Scientist: A tryptophan, the largest of the side chains, ends our target, a lipopolysaccharide-assembly protein from Bacteroidota.

The target's sequence is: MLLIATSCSVKYSFTGASISPDIKTFSVAYIDNQAPTKQATLSDVFTEGLKEKLRTGTGLSMVTSFGDLQFEGAIVEYATNYLGVTASQQAASNRLTITVKILFTNTKEPTKNFEKRFSRYYDFDATQNLSTIETAAIKQISDQIIEDIFLEAVANW

The starting three-helix minibinder is: SLFNEVYQLILELMKKARKLKEKYPGNEEVKKLIEAAKKVVDEFQDEGQPSEEELKAFKIAFEAFLKMFDELDKKLQ

Co-folded model of the target and the binder:
């Protein structure tokens, strides 16, 4: 009850961004897959997702390059690892890990620039082939990494 | 989704934290509360695939921080 009154409805349209009024534009370079293992759609899914989150979350205009905020980077890890069965577990699991390195430039506030790795993972049953869950896992991991980037770049303490 | 709800709470929390820092510059209680909130946000960001139960726990924690920021603001006025 109190939470409903204090939250005022959490919505997707809430930006939460803390951006200097001098910032009008952003650019996102293609986030190329530089991991040893190449996955065909990951760069497109991630790059387009990041653009959409920034468009909807900030209200800034997107430009092809040299925006007031600049996002560059690469996918540096796309790997599956067998987690095995522990004494406490009945079924074996695999873990898909995606890591993206982002170079962020705030041309109006250079102290907010960073180069950082963002990593998330998705665990799945070891009896499943990666191909069966891959599309959903990539989308989920990408969305989580994109939220992490948004917090680091445009939402400030 | 519940995951997105947690992120929206974090954004609201960061907004309140900024307002408190501006309103009470240098206040040690404000600094300590913000540092505590940051640690829980860091834990959330380190979870690769949080379970539904973990997401509910994070949601409760961040809602509690929002209340604590409000109560601290009232105390310091």
């Amino acid at each position: 009850m109190l939470l409903i009154a204090t939250s005022c409805s959490v919505k997707y349209s809430f930006t939460g961004a803390s951006i200097s009024p001098d910032i009008k534009t952003f650019s996102v370079a293609y986030i190329d897959n530089q991991a040893p293992t190449k996955q065909a759609t990951l760069s497109d899914v991630f790059t387009e997702g990041l653009k959409e989150k920034l468009r909807t979350g900030t209200g800034l205009s997107m430009v092809t390059s040299f925006g007031d905020l600049q996002f560059e980077g690469a996918i540096v890890e796309y790997a599956t690892n067998y987690l095995g069965v522990t004494a406490s577990q009945q079924a074996a699991s695999n873990r898909l890990t995606i890591t993206v390195k982002i170079l962020f430039t705030n041309t109006k506030e250079p102290t907010k620039n960073f180069e950082k790795r963002f990593s998330r993972y998705y665990d799945f049953d070891a009896t499943q082939n990666l191909s069966t869950i891959e599309t959903a896992a990539i989308k989920q991991i990408s969305d989580q990494i994109i939220e992490d980037i948004f917090l680091e770049a445009v939402a400030n303490w | 989704s519940l995951f997105n709800e947690v992120y929206q709470l974090i954004l609201e929390l960061m907004k309140k934290a900024r307002k408190l820092k501006e309103k009470y510059p240098g206040n040690e209680e404000v600094k300590k509360l913000i540092e505590a909130a940051k640690k829980v946000v860091d834990e959330f960001q380190d979870e690769g695939q949080p379970s539904e139960e973990e997401l509910k726990a994070f949601k409760i924690a961040f809602e509690a921080f929002l209340k604590m920021f409000d109560e601290l603001d009232k105390k310091l006025q």

How should I read the results?

Colleague: Structures and binding outcomes are all computed, not measured. Mutations are in the binder, and each mutant is compared with the working design, the best so far.

Scientist: What do M14Q and Q45K do?

Colleague: Predicted affinity is about unchanged. In helix 1, Gln14 keeps methionine's contacts with target Asn156 and Trp157 but loses Ala155. In helix 2, Lys45 forms a salt bridge to target Glu152. Gain and loss may cancel, and neither mutation is kept.

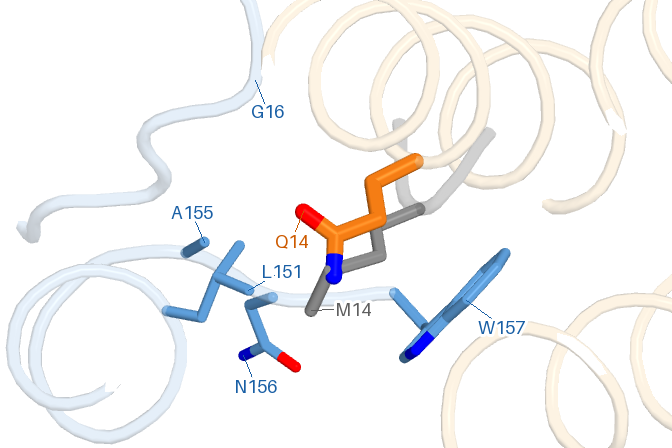
M14Q, old side chain gray and new orange, is shown with target Ala155, Asn156 and Trp157 in blue. Each close-up shows one of several predicted models, with close polar atoms joined by dashes; a bond that most other predictions lack is treated as absent in the text.

Scientist: And F44Y?

Colleague: Predicted binding holds level, so Phe44 stays. In helix 2 it only grazes target Arg120. Tyr44 hydrogen-bonds to that arginine through its own backbone, but binder Tyr7 loses its bonds to target Arg120 and Asp148.

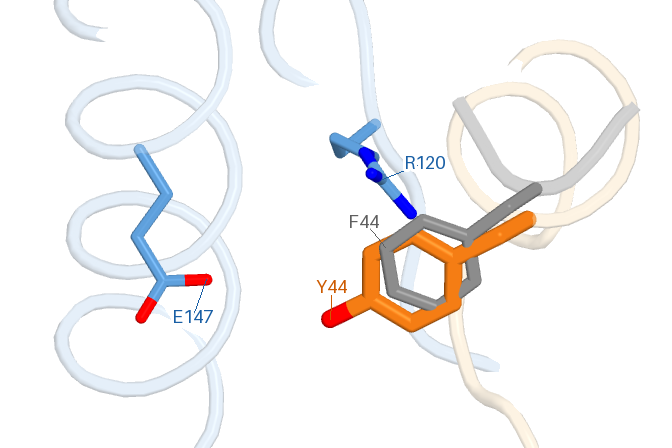
F44Y is shown with target Arg120 and Glu147.

Scientist: What about Q8E, I10F and I34Q?

Colleague: Predicted affinity falls sharply, and the mutant cannot be placed reliably. Ile10 and Ile34 normally rest against target Leu151 and Trp157, respectively. Added bulk or polarity may spoil those hydrophobic contacts.

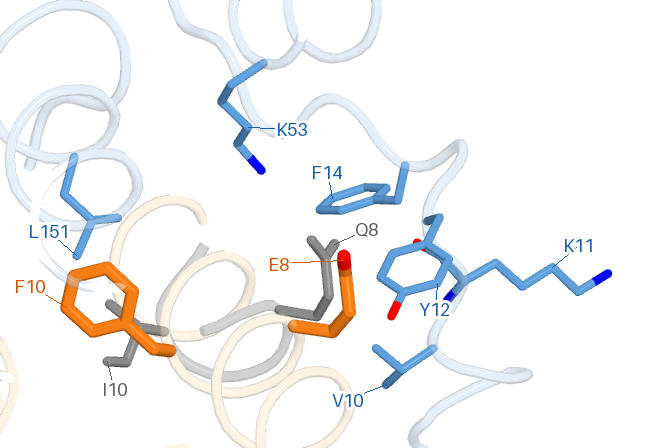
Q8E and I10F are overlaid on the earlier pose, with target Phe14, Lys53 and Leu151.

Scientist: How about F3M, Y7F and L13A?

Colleague: Predicted affinity rises, making this the working design. Phe7 gives up tyrosine's hydrogen bonds but still lies against target Glu147 and Leu151, so the hydroxyl seems dispensable. Met3 keeps target Gln144 and loses Arg120, Ala13 hardly reaches target Trp157, and binder Gln45 settles against target Asp148. No single mutation can take the credit.

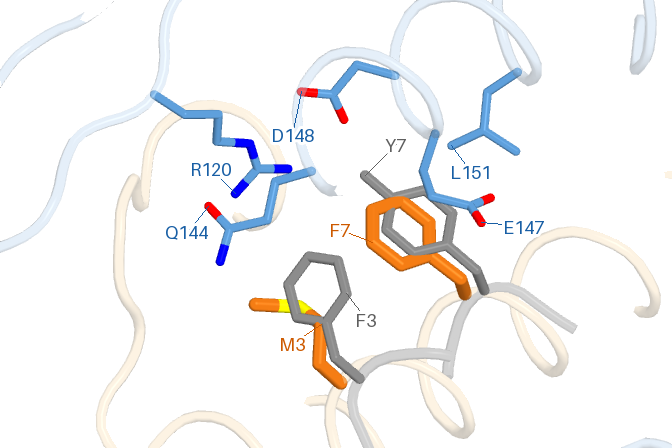
Y7F and F3M appear with target Arg120, Gln144, Glu147 and Leu151.

Scientist: What of F7M, I10V and A13L?

Colleague: Predicted binding is much weaker, with no dependable pose. Phe7 and Ile10 both contact target Leu151, so losing the ring and shortening its neighbour may leave that patch poorly covered.

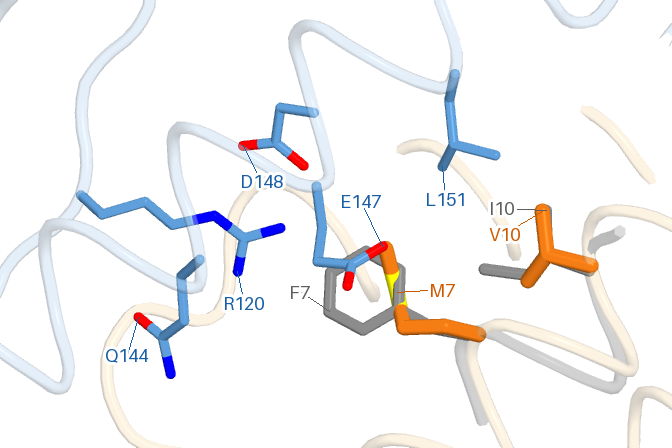
F7M and I10V appear with target Glu147 and Leu151.

Scientist: And E5D with I10P?

Colleague: The modelled interaction gets weaker. The contacts don't explain it, since position 5 stays off the interface and Pro10 still meets target Leu151. Proline lacks a backbone amide hydrogen and may destabilize helix 1.

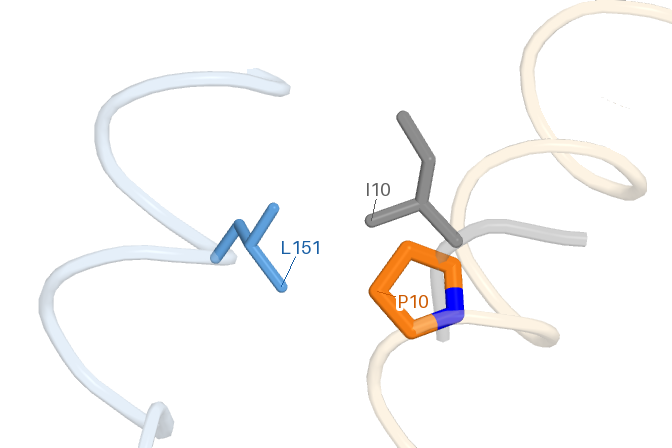
I10P is shown with target Leu151.

Scientist: What happens with F7K, E12L, M14Y and Q45E?

Colleague: Predicted affinity is far lower, and the pose is uncertain. Lys7 may bring charge to target Leu151, while Glu45 could repel target Asp148, the hydrogen-bond partner of binder Gln45.

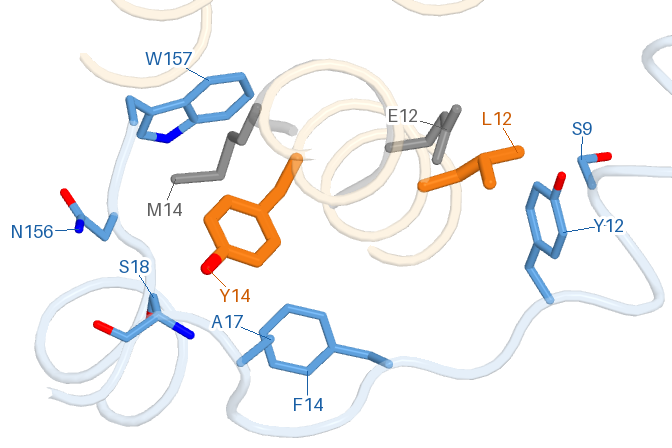
M14Y and E12L appear with target Tyr12, Asn156 and Trp157.

Scientist: And Q45N alone?

Colleague: Predicted binding is weaker. Asparagine keeps the amide but is one carbon shorter, and both the hydrogen bond and the packing with target Asp148 disappear. Reach seems to matter.

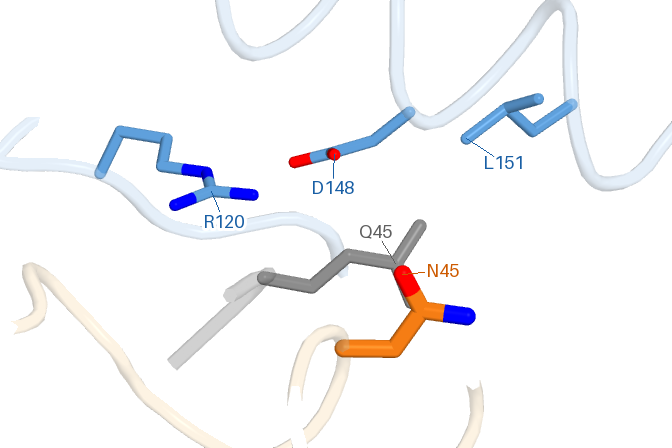
Q45N is shown with target Asp148 and Leu151.

Scientist: What does G48N do, in the loop after helix 2?

Colleague: Predicted affinity falls. Gly48's backbone bond to target Tyr121 goes, the binder shifts, and its Phe44 and Glu47 lose backbone bonds to target Arg120. New contacts elsewhere apparently don't compensate.

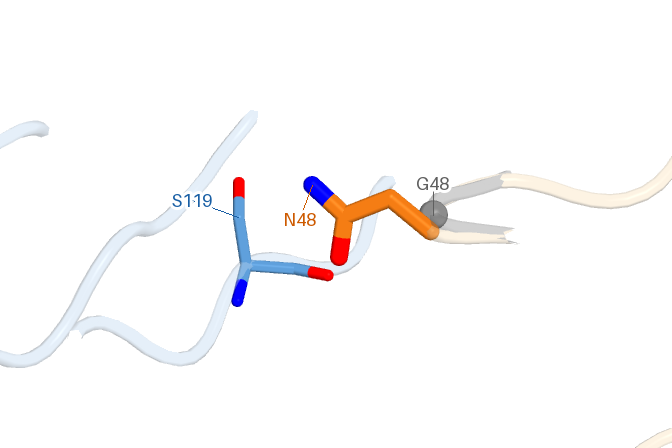
G48N appears with target Ser119, the old binder overlaid on the new pose.

Scientist: And M14F?

Colleague: Predicted affinity is lower. The ring contacts target Ala155 and Trp157 but loses Asn156, and binder Arg18 loses its bond to Asn156's backbone and its packing against Trp157. Flexible methionine may fit the target's tail better.

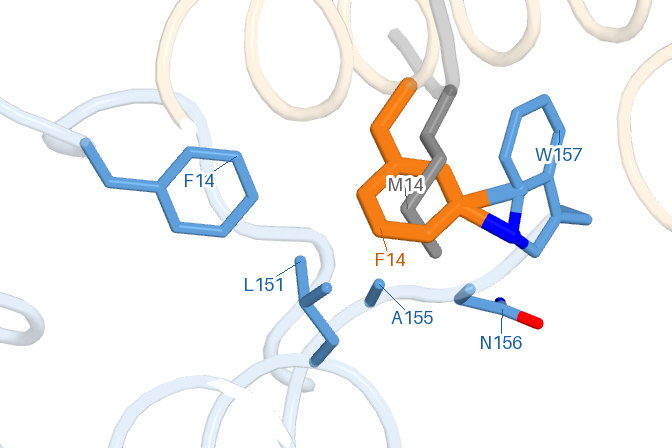
M14F is shown with target Ala155, Asn156 and Trp157.

Scientist: How do E12K, M14Q, K15F and E47Q fare?

Colleague: The modelled interaction gets much weaker, and no trustworthy pose emerges. Positions 12 and 15 have no lasting contacts to lose, and Glu47 binds target Arg120 through its own backbone. M14Q also occurs in a neutral mutant, so the cause is unclear.

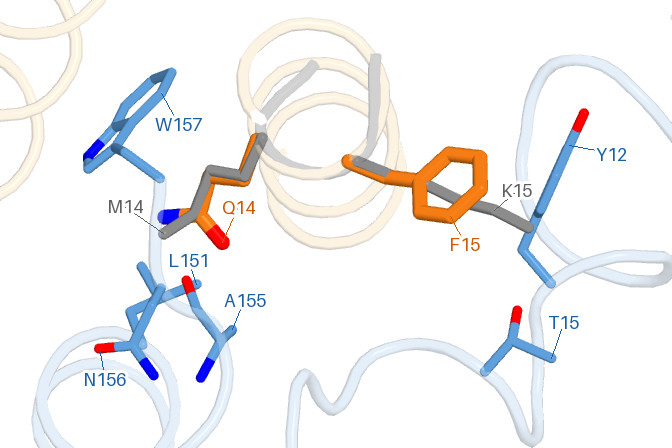
M14Q and K15F are overlaid on the earlier pose, with target Tyr12, Thr15 and Trp157.

Scientist: What about K15A, E28K, E54I and A64D?

Colleague: Predicted affinity stays about the same, and so the mutant is set aside. These positions span all three helices, and none steadily touches the target before or after.

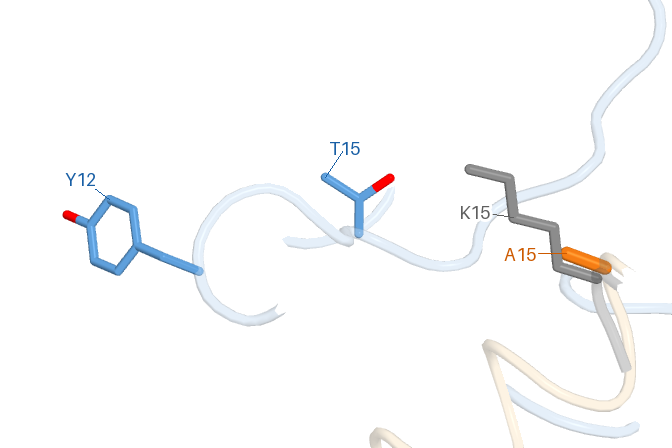
K15A is shown with target Tyr12 and Thr15.

Scientist: And F44Y on the present working design?

Colleague: Predicted binding is much stronger, and the mutation is kept. Where Phe44 offers a backbone bond to target Arg120, Tyr44 lies against target Glu147 and hydrogen-bonds to it, presumably through the hydroxyl. Binder Met3 gains target Asp143 and Glu147, and binder Asn4 bonds to target Lys53, though some packing against target Leu151 goes. Since F44Y is neutral in the starting design, its benefit appears to depend on something among F3M, Y7F and L13A.

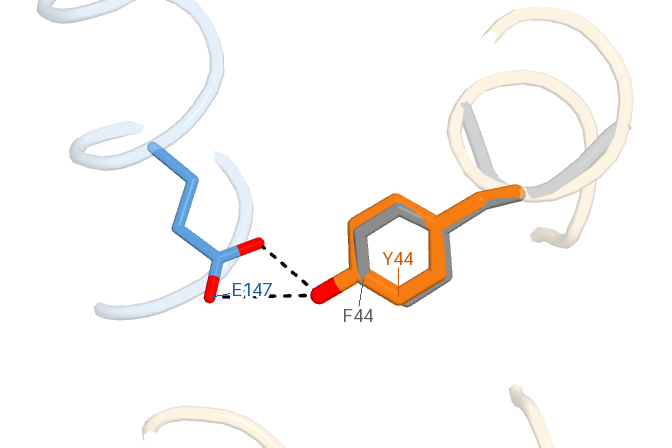
F44Y appears with target Glu147, the old binder overlaid on the new pose.

Scientist: What do L11N and G48T do?

Colleague: Predicted affinity falls steeply. Asn11 still meets target Phe150, and Thr48 keeps glycine's backbone bond to target Gln144 while adding contact with Tyr121. However, binder Met14 loses target Asn156, and binder Arg18 loses target Trp157. A polar amide may suit Phe150 poorly, or branched threonine may strain the loop.

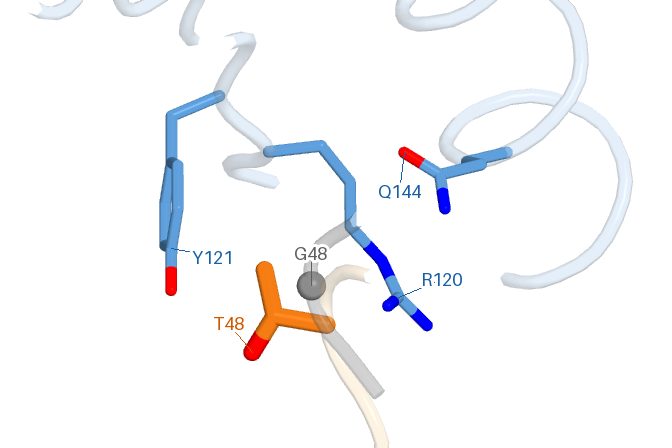
G48T is shown with target Arg120, Tyr121 and Gln144.

Scientist: And E12F, A17V and K38R?

Colleague: Predicted binding is weaker. Position 12 loses its contact with target Tyr12. Val17 and Arg38 still touch target Trp157, but binder Met14 and Arg18 lose contacts with the tail, perhaps through crowding.

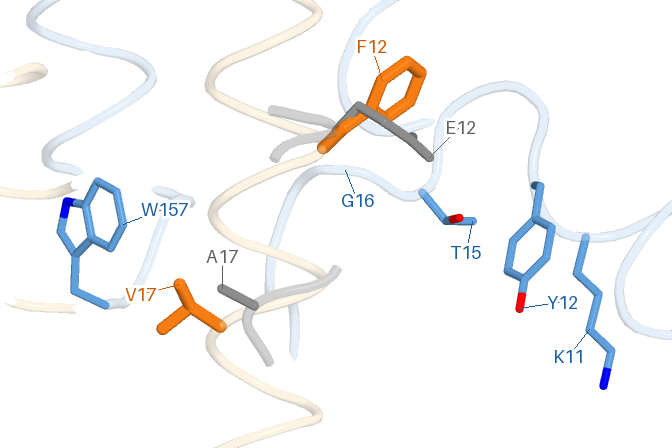
A17V and E12F appear with target Tyr12 and Trp157.

Scientist: What about K15A with A37G?

Colleague: Predicted affinity is higher, and both carry forward. Ala15 brushes target Gly16, whose backbone now bonds to binder Arg18. Gly37 largely withdraws from target Trp157 while binder Ile34 gains contact with it. Removing a methyl may let the ring settle, though the mutations aren't separated here.

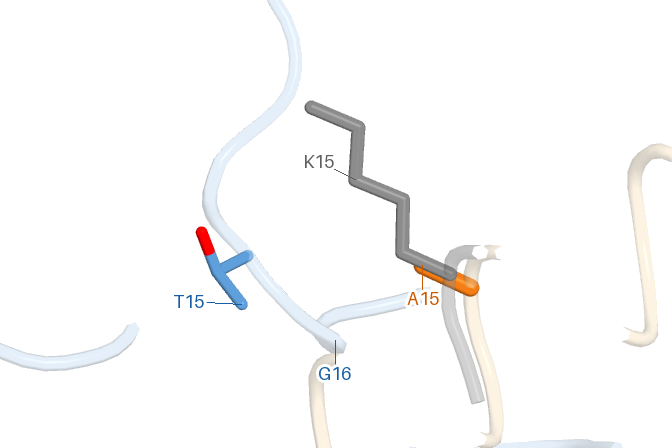
K15A is shown with target Thr15 and Gly16.

Scientist: How about A17G, E43D, G48D and L66I?

Colleague: The modelled interaction gets stronger, giving a new working design. Asp48 keeps the backbone bond to target Gln144, forms a salt bridge with Arg120, and rests against Tyr121 while bonding to its backbone. Gly17 releases target Trp157, which Phe69 of binder helix 3 now reaches. Positions 43 and 66 stay off the interface. The charge pairing plausibly helps, but it isn't isolated.

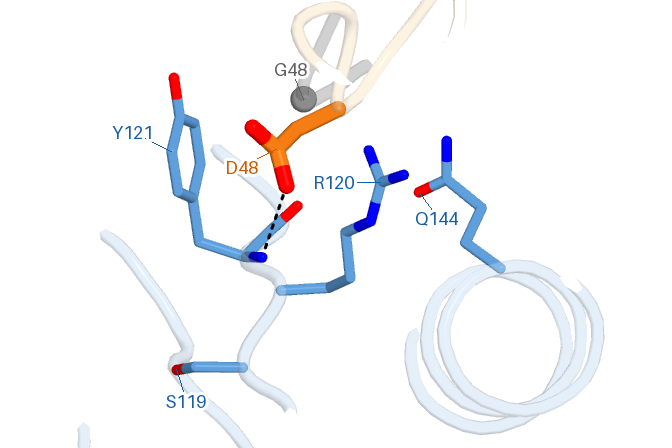
G48D is shown with target Arg120, Tyr121 and Gln144.

Scientist: And Y44I with Q49G?

Colleague: Predicted affinity is far lower. Ile44 loses tyrosine's hold on target Glu147, and Gly49 loses glutamine's packing against target Tyr122 and Asp123, along with its bond to Asp123's backbone. Either loss could be responsible.

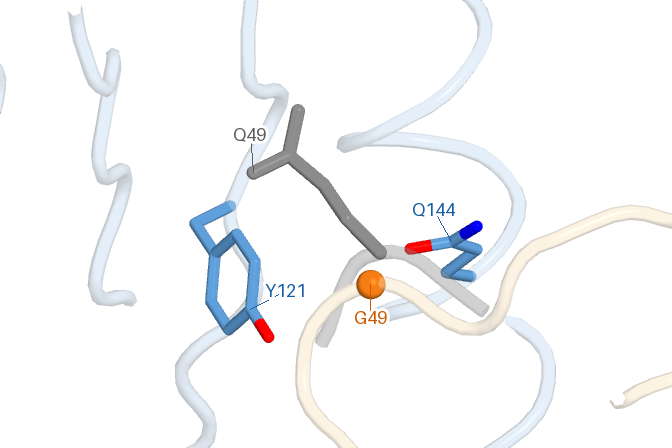
Q49G appears with target Tyr121 and Gln144, the old binder overlaid on the new pose.

Scientist: Which design is best overall?

Colleague: The one carrying F3M, Y7F, L13A, K15A, A17G, A37G, E43D, F44Y, G48D and L66I. Its predicted binding is far stronger than the starting design's, and its interface is modelled with confidence.

Its sequence is: SLMNEVFQLILEAMAKGRKLKEKYPGNEEVKKLIEAGKKVVDDYQDEDQPSEEELKAFKIAFEAFIKMFDELDKKLQ

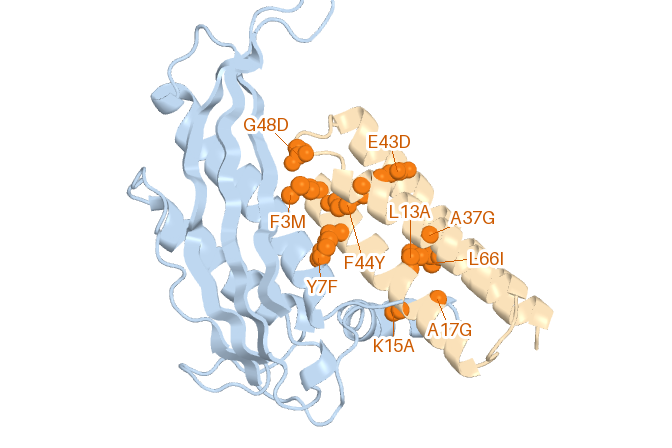
The final complex shows the target in pale blue and the binder in pale orange, with mutated side chains as orange spheres.

Scientist: So what does this target want?

Colleague: The predictions favor hydrophobic cover from helix 1, with Met3, Phe7 and Leu11 along the target helix from Asp143 to Leu151, and flexible Met14 at the tail. They favor surrounding target Trp157 with binder Arg18, Ile34, Lys38 and Phe69, while positions 13, 17 and 37 stay small.

On the polar side, the clearest single gain is binder Tyr44 bonding to target Glu147, and position 45 does better with glutamine's reach to target Asp148 than with asparagine. In the binder's loop, the predictions favor acidic Asp48 beside target Arg120 and Gln49 along the target's strand. They argue against proline in helix 1, an aromatic at 14 and asparagine at 48, and less certainly against polar replacements at 7, 11 and 34.